How does a small helical protein hold on to a surface that is part oily and part charged? That is the problem posed by this site on a VapC family toxin, from a type II toxin-antitoxin system of Verrucomicrobiota. Nonpolar side chains and exposed backbone lie close to acidic groups, and any polar atom that a binder covers gives up its hydrogen bonds to water.

Target sequence, possibly one domain of the protein: MKSVAVRAWLLDTHALLWALYADRRLSPAAKRHIDGELPVYYATVSFWEIALKRGGKGFDFEIEDDWDIVIPRALEEAGIIRLDLEARDCRRMEDLPLHHRDPFDRMLAAQALRRRFGIVSRDTCFDGYGVVRGW

Starting binder, an 81-residue minibinder: NEPRIQYLEGVSELLAGKLESMSERFARYLEAVATGSVPETPSPADAGVLTEAQYRSSLVEYDETYKRYVSIRAELEALLQ

This is the structural model for those sequences.
Amino acid sequence: MKSVAVRAWLLDTHALLWALYADRRLSPAAKRHIDGELPVYYATVSFWEIALKRGGKGFDFEIEDDWDIVIPRALEEAGIIRLDLEARDCRRMEDLPLHHRDPFDRMLAAQALRRRFGIVSRDTCFDGYGVVRGW
Amino acid sequence: NEPRIQYLEGVSELLAGKLESMSERFARYLEAVATGSVPETPSPADAGVLTEAQYRSSLVEYDETYKRYVSIRAELEALLQ
């Protein structure tokens, strides 16, 4: 039996959006984690990433102008739990290996590691931080 | 309208998955009741049979989720006409 047991799943920003918009890039395993019995969280840091990248065309599909209302509402209705950024998460980020990666990814990894959460993400860079990745 | 439709489809799929997962947990709980094996304390989710307290709160959550699911489906159907 696996010795690595996660307490919950934390969605990265792309997994969050792909789930909410029925995007086929969400893998079947990611969908099973989201629909499974373990708690599923999203990070409010993902809202910052959405705001930043939406203006720069970092996402390759449309997100509604009132996303700040409709996205949090849908997450709550689906039972996906809000995870706010804490100073301790930022402190944990200092302990991560330097990989010259997206600062949002580093922050999500720190939040997950501090809580023994796995991360739902297609991005294999998370494997380098020692966080369990579900994809 | 297309982003709205994709959004409603996504939310609908999330809610349906949640409802299905809860139904499976309810079935396991009811079987545990029948065999006298309901746990008194929460167990790891992979092994988990709900406690009675968890079951009762989950029934309320299921009803709320189902009502929202029906509402989302109705809005989606209206947009597709």

Every structure and outcome here is computed, and none is measured. Each round makes replacements in the binder and is compared with the running best.

## Round 1

What is the predicted verdict on R4N, early in the first helix?

Result: Detrimental. R4 grazes target E64 and V70, while N4 grazes only V70. The pose shifts: binder Y7 finds new contacts but loses its hydrogen bond to the target's V70 backbone. Arginine's length or charge may help position this end of the helix.

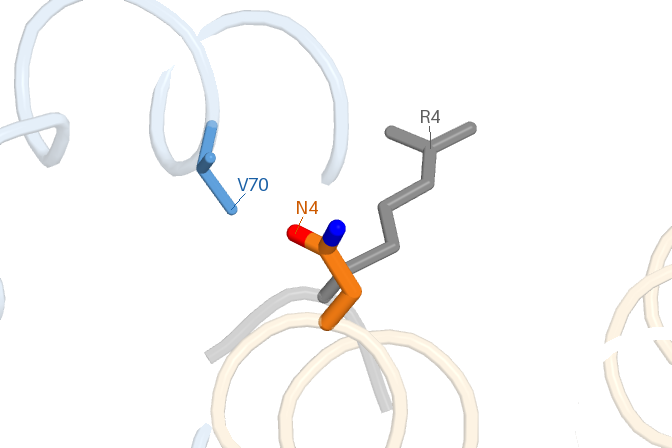
R4N near target V70, with the old binder laid onto the new pose, the old side chain gray, the new one orange and target residues blue. In every panel, a dashed line is a polar contact in that particular model; the description keeps to bonds found in a majority of the models.

## Round 2

Which way does predicted affinity move with E24R, further along that helix?

Result: Upward. E24 has no lasting contact, whereas R24 forms a salt bridge with target E37 and takes over from binder S21 in hydrogen bonding to the target's D35 backbone. A positive charge plausibly suits this acidic patch better. E24R is carried forward.

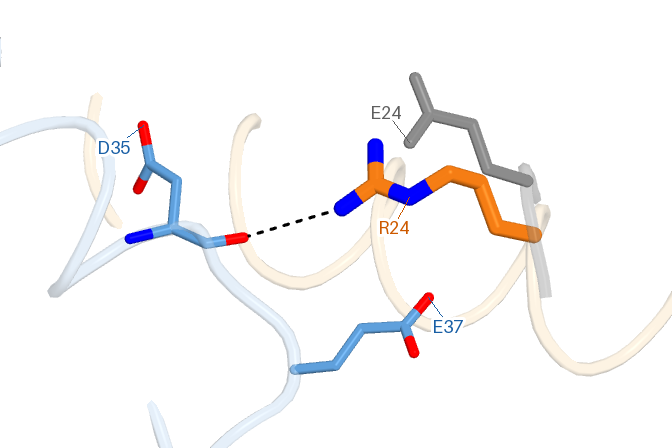
E24R with target D35 and E37.

## Round 3

Is predicted binding lost with L14V, in the first helix?

Result: Yes, it declines sharply. L14 nestles against target A19, L20 and A78. With valine the complex cannot be modelled with confidence, so we can only infer that the shorter, branched side chain underfills this nonpolar hollow.

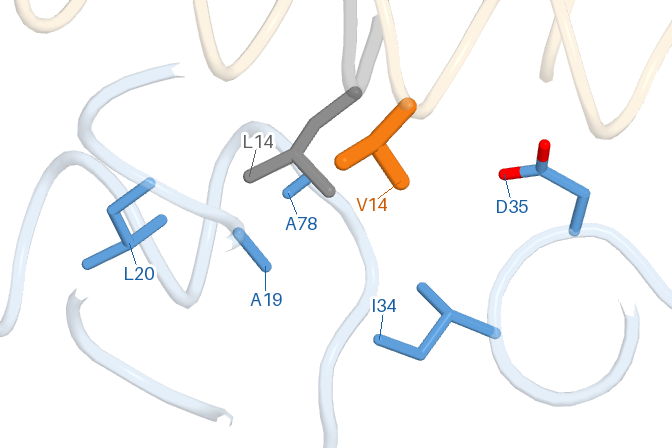
L14V with target A19, L20, I34, D35 and A78.

## Round 4

Do Q6W, E13W and S21H, all in the first helix, cost us any predicted binding?

Result: Yes, binding falls. W6 keeps glutamine's contact with target Y21. W13 trades a backbone hydrogen bond to target K31 for broad packing, and H21 adds hydrogen bonds to target E37. But the pose shifts, and binder L14 leaves target L20. The added bulk may displace the helix, though no single replacement can be blamed.

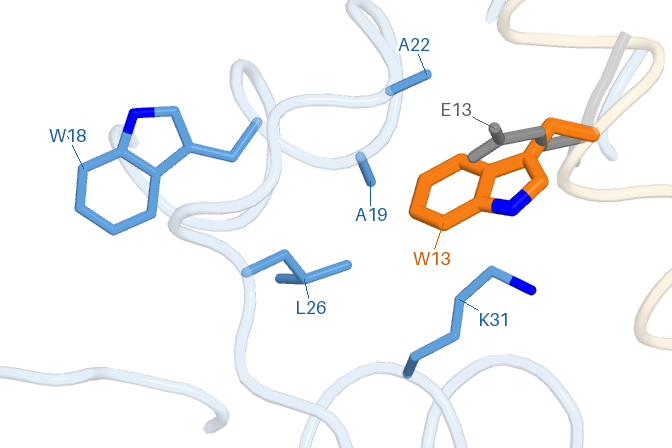
E13W with target W18, A19, A22, L26 and K31.

## Round 5

Is E9Q, in the first helix, expected to weaken or strengthen the association?

Result: It does neither. Both side chains just brush target A22, so the charge seems unimportant here. The running best stands.

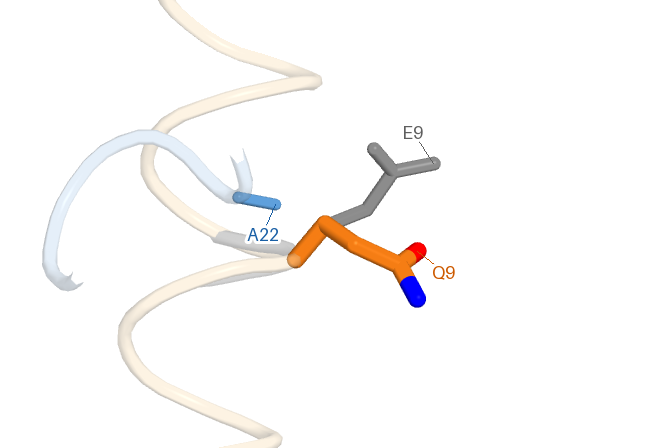
E9Q with target A22.

## Round 6

What is the predicted verdict on P3A, S21H and R24N, along the first helix?

Result: Strongly detrimental. A3 gives up proline's packing on target E62. H21 rests against target E37, but N24 keeps neither arginine's salt bridge to it nor the bond to the target's D35 backbone. Round 2 makes that loss a likely contributor, although it is not isolated here.

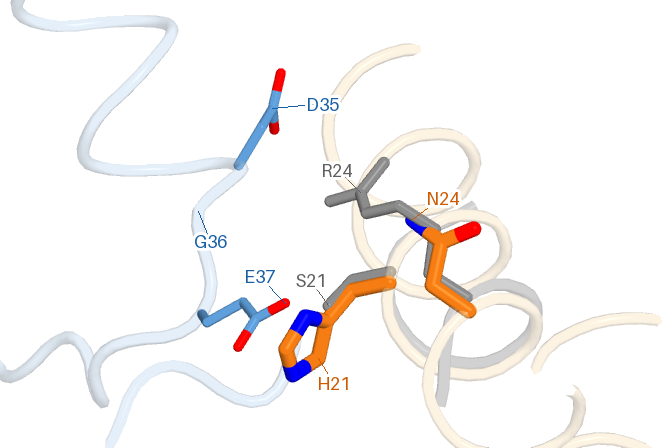
S21H and R24N with target D35, G36 and E37.

## Round 7

Which way does predicted affinity move with Y7F, early in the first helix?

Result: Upward. Y7 packs against target Y21, V70 and A74 and hydrogen bonds to the V70 backbone. F7 loses that bond and A74 but gains target L20 and I71, while binder V11 takes up A74. Without its hydroxyl, the ring apparently settles better among nonpolar neighbours. Y7F is carried forward.

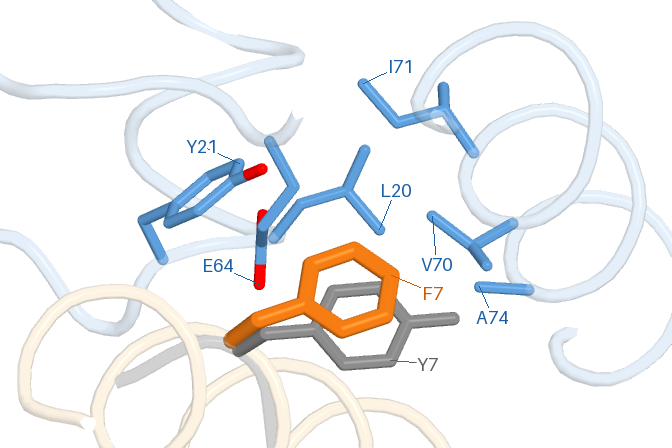
Y7F with target L20, Y21, E64, V70, I71 and A74.

## Round 8

Is predicted binding lost with Q6K, in the first helix?

Result: No, it is preserved. Lysine lies against target Y21 as glutamine does, suggesting that the contact relies on the carbon stem both share. Q6 stays for now.

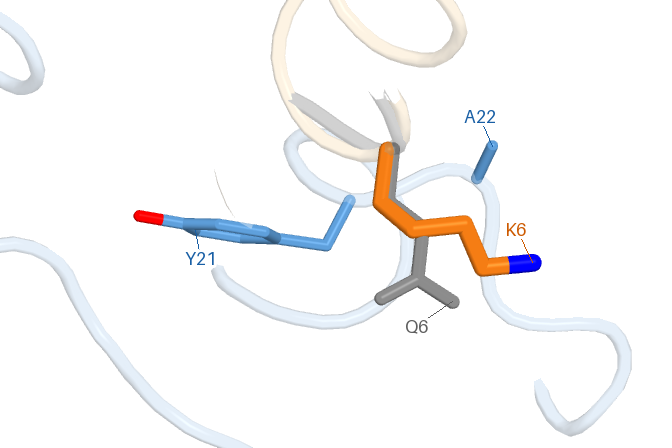
Q6K with target Y21 and A22.

## Round 9

Does K18L, midway along the first helix, cost us any predicted binding?

Result: Yes, binding drops. K18 packs against target A78 and hydrogen bonds to the backbone of target E77, near a helix end. Leucine keeps the packing but cannot make that bond, and binder R24 also loses its salt bridge. Lysine's amine probably suits the exposed carbonyl.

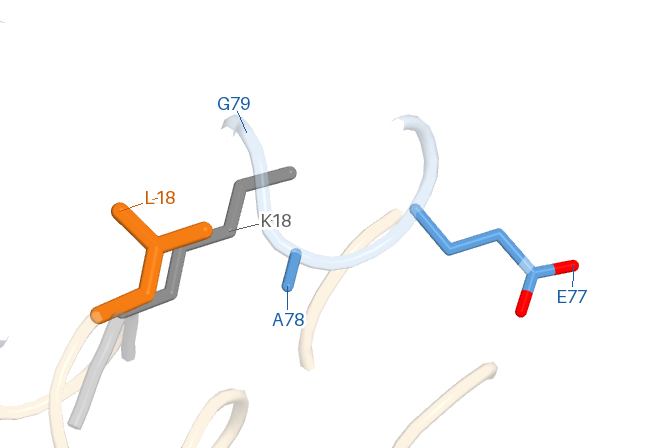
K18L with target E77, A78 and G79.

## Round 10

Is P3T, at the start of the first helix, expected to weaken or strengthen the association?

Result: Neither. Contact slides from target E62 to I63 and E64, apparently an even exchange. P3 remains.

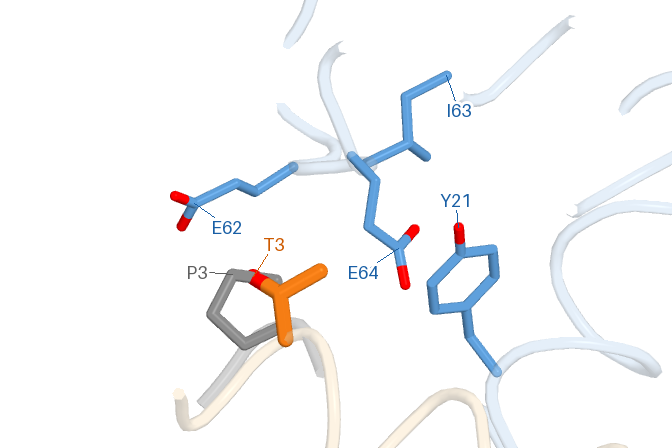
P3T with target Y21, E62, I63 and E64.

## Round 11

What is the predicted verdict on E20A, in the first helix?

Result: Neutral. Neither residue makes lasting contact with the target, and E20 stays.

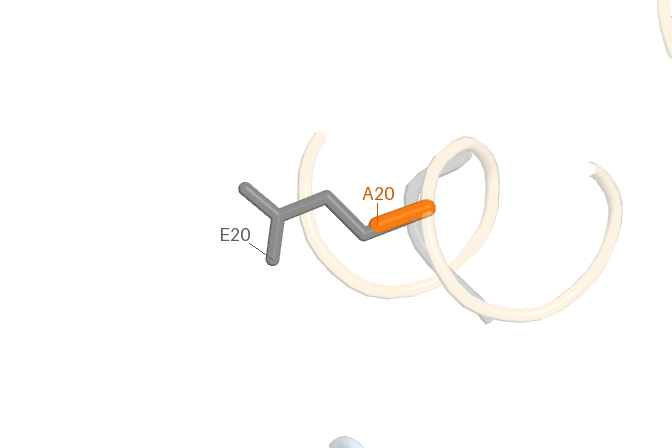
E20A, with no target residue close enough to draw.

## Round 12

Which way does predicted affinity move with E9V, V11I and L14I, all in the first helix?

Result: Steeply downward. V9 packs more fully against target A22, and I11 extends from target A74 to E77 and A78. I14 gains target I34 but loses L20 and I80. Like valine in round 3, isoleucine branches next to the backbone and may fit this hollow poorly, though any of the replacements could contribute.

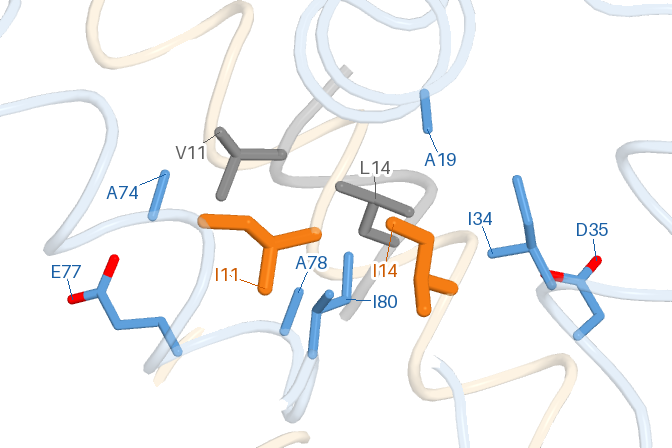
L14I and V11I with target A19, I34, D35, A74, E77, A78 and I80.

## Round 13

Is predicted binding lost with K18Q, midway along the first helix?

Result: Yes, it declines. Glutamine still packs against target A78, but its hydrogen bond goes to that residue's backbone instead of E77's. As with leucine, binder V11 and L15 lose contacts. Polarity alone seems insufficient, so lysine's reach or charge may matter.

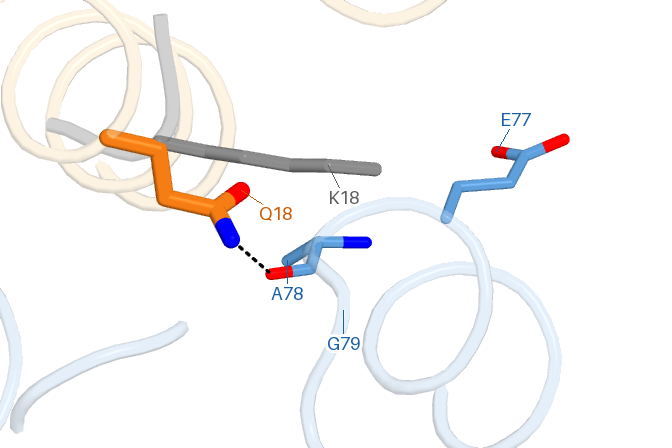
K18Q with target E77, A78 and G79.

## Round 14

Does V33A, late in the first helix, cost us any predicted binding?

Result: No, binding holds. This position is away from the interface with either side chain, and V33 stays.

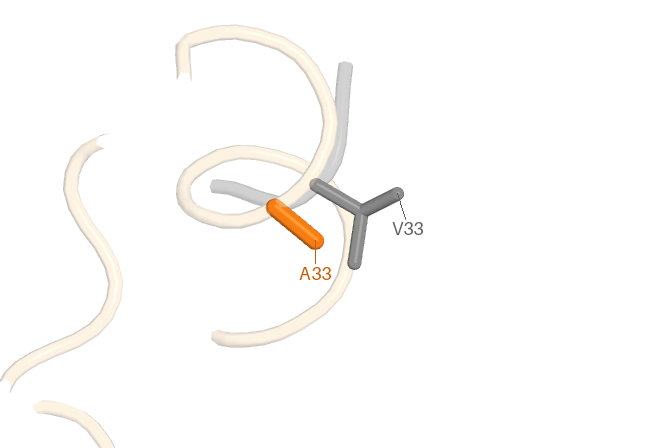
V33A, with no target residue near enough to show.

## Round 15

Are Q6K and S21R in the first helix, with T41R in a loop, expected to weaken or strengthen the association?

Result: They strengthen it. S21 hydrogen bonds to the target's G36 backbone, while R21 bonds to the backbones of target I34 and D35 and lies against E37. Binder R25 gains a salt bridge to E37 too. K6 keeps target Y21 and is neutral alone, and position 41 has no lasting contact either way. Arginine's several donors make S21R the likeliest cause, but it is never tested alone. All three are carried forward.

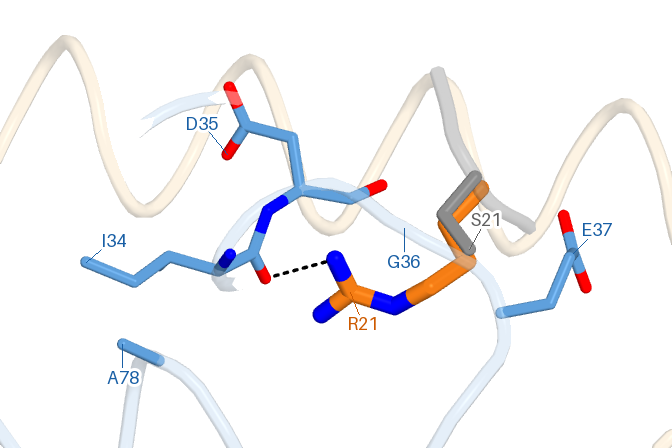
S21R with target I34, D35, G36, E37 and A78.

## Round 16

What is the predicted verdict on K6I and E13L in the first helix, with T65V in the second?

Result: Detrimental. I6 still meets target Y21, L13 gains a backbone hydrogen bond to target K31, and V65 loses threonine's faint touch on target E77. Binder R25 loses its salt bridge. These modest changes do not clearly explain the decline.

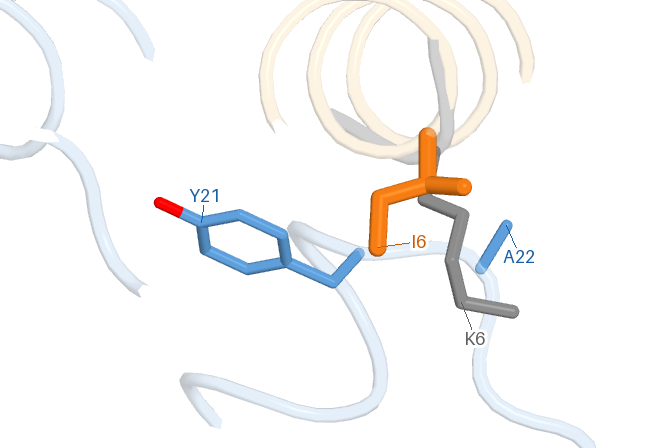
K6I with target Y21 and A22.

## Round 17

Which way does predicted affinity move with F7M, E13L and R25V, along the first helix?

Result: Downward. M7 trades target L20 for A74, L13 remains peripheral, and V25 cannot form arginine's salt bridge to target E37. Binder L14, L15 and K18 also lose contacts. Flexible methionine may seat the helix less well than a ring, but the effects cannot be separated.

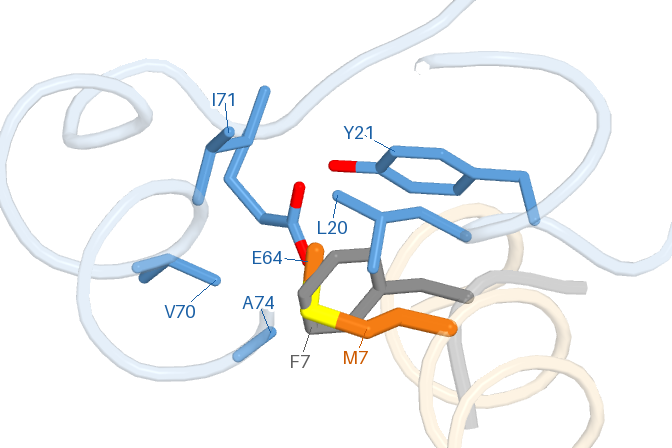
F7M with target L20, Y21, E64, V70, I71 and A74.

## Round 18

Is predicted binding lost with F7I and R25K in the first helix, plus A47W in a loop?

Result: Yes, it declines severely. I7 gains target A74 but lets go of V70 and I71. K25 forms no salt bridge, and W47, unlike alanine, just reaches target E37 and L38. Binder L14, L15 and K18 again lose contacts. The missing ring is a suspect, though not an isolated one.

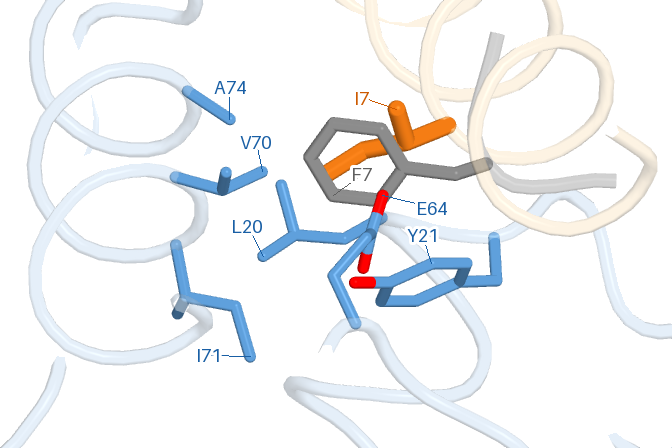
F7I with target L20, Y21, E64, V70, I71 and A74.

## Round 19

Do E13N and R25Q in the first helix, with A47L in the loop, cost us any predicted binding?

Result: No, binding holds. N13 merely brushes target A22, Q25 gives up the salt bridge to target E37, and L47 gains packing against target L38. Either that bridge is dispensable or another change compensates. The running best stands.

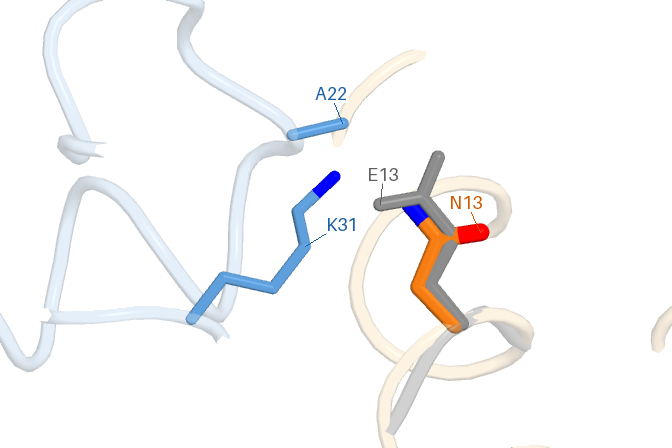
E13N with target A22 and K31.

## What the predictions favor

The overall best comes from round 15 and carries Q6K, Y7F, S21R, E24R and T41R. Its modelled interface is confident, and its predicted binding is far better than the starting binder's.

Final sequence: NEPRIKFLEGVSELLAGKLERMSRRFARYLEAVATGSVPERPSPADAGVLTEAQYRSSLVEYDETYKRYVSIRAELEALLQ

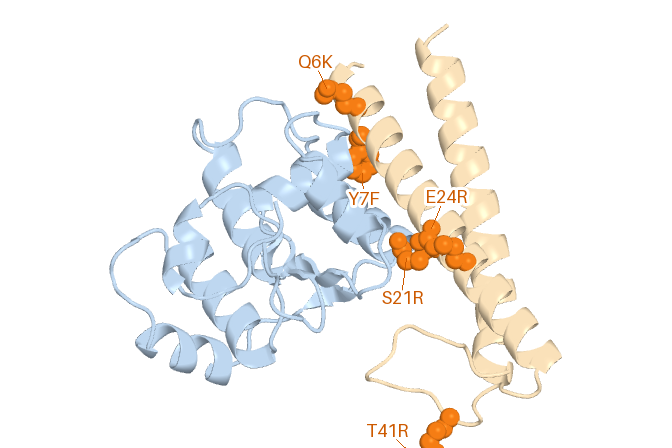
The whole final complex, with the target pale blue, the binder pale orange and side chains that differ from the start as orange spheres.

So what does this target want? The predictions favor a helix with a nonpolar stripe followed by a basic one. Binder position 7 suits phenylalanine, against target L20, Y21, V70 and I71. Position 14 suits leucine, against target A19, L20, A78 and I80, with binder V11 and L15 packing alongside.

Further along, they favor lysine at binder position 18, reaching the target's E77 backbone, and arginine at 24 and probably 21, addressing target E37 and the backbone just before it. Binder R25 and R28 also pair with E37, and R68 with target E77, though their individual worth is untested. Binder positions 3, 6, 9, 20 and 33 each tolerate a replacement.

The predictions argue against valine and probably isoleucine at 14, uncharged residues at 18, asparagine at 4, and combinations that remove the ring at 7 or the arginine at 24. They also discourage adding bulk that gains contacts at the edge while pulling L14 off target L20.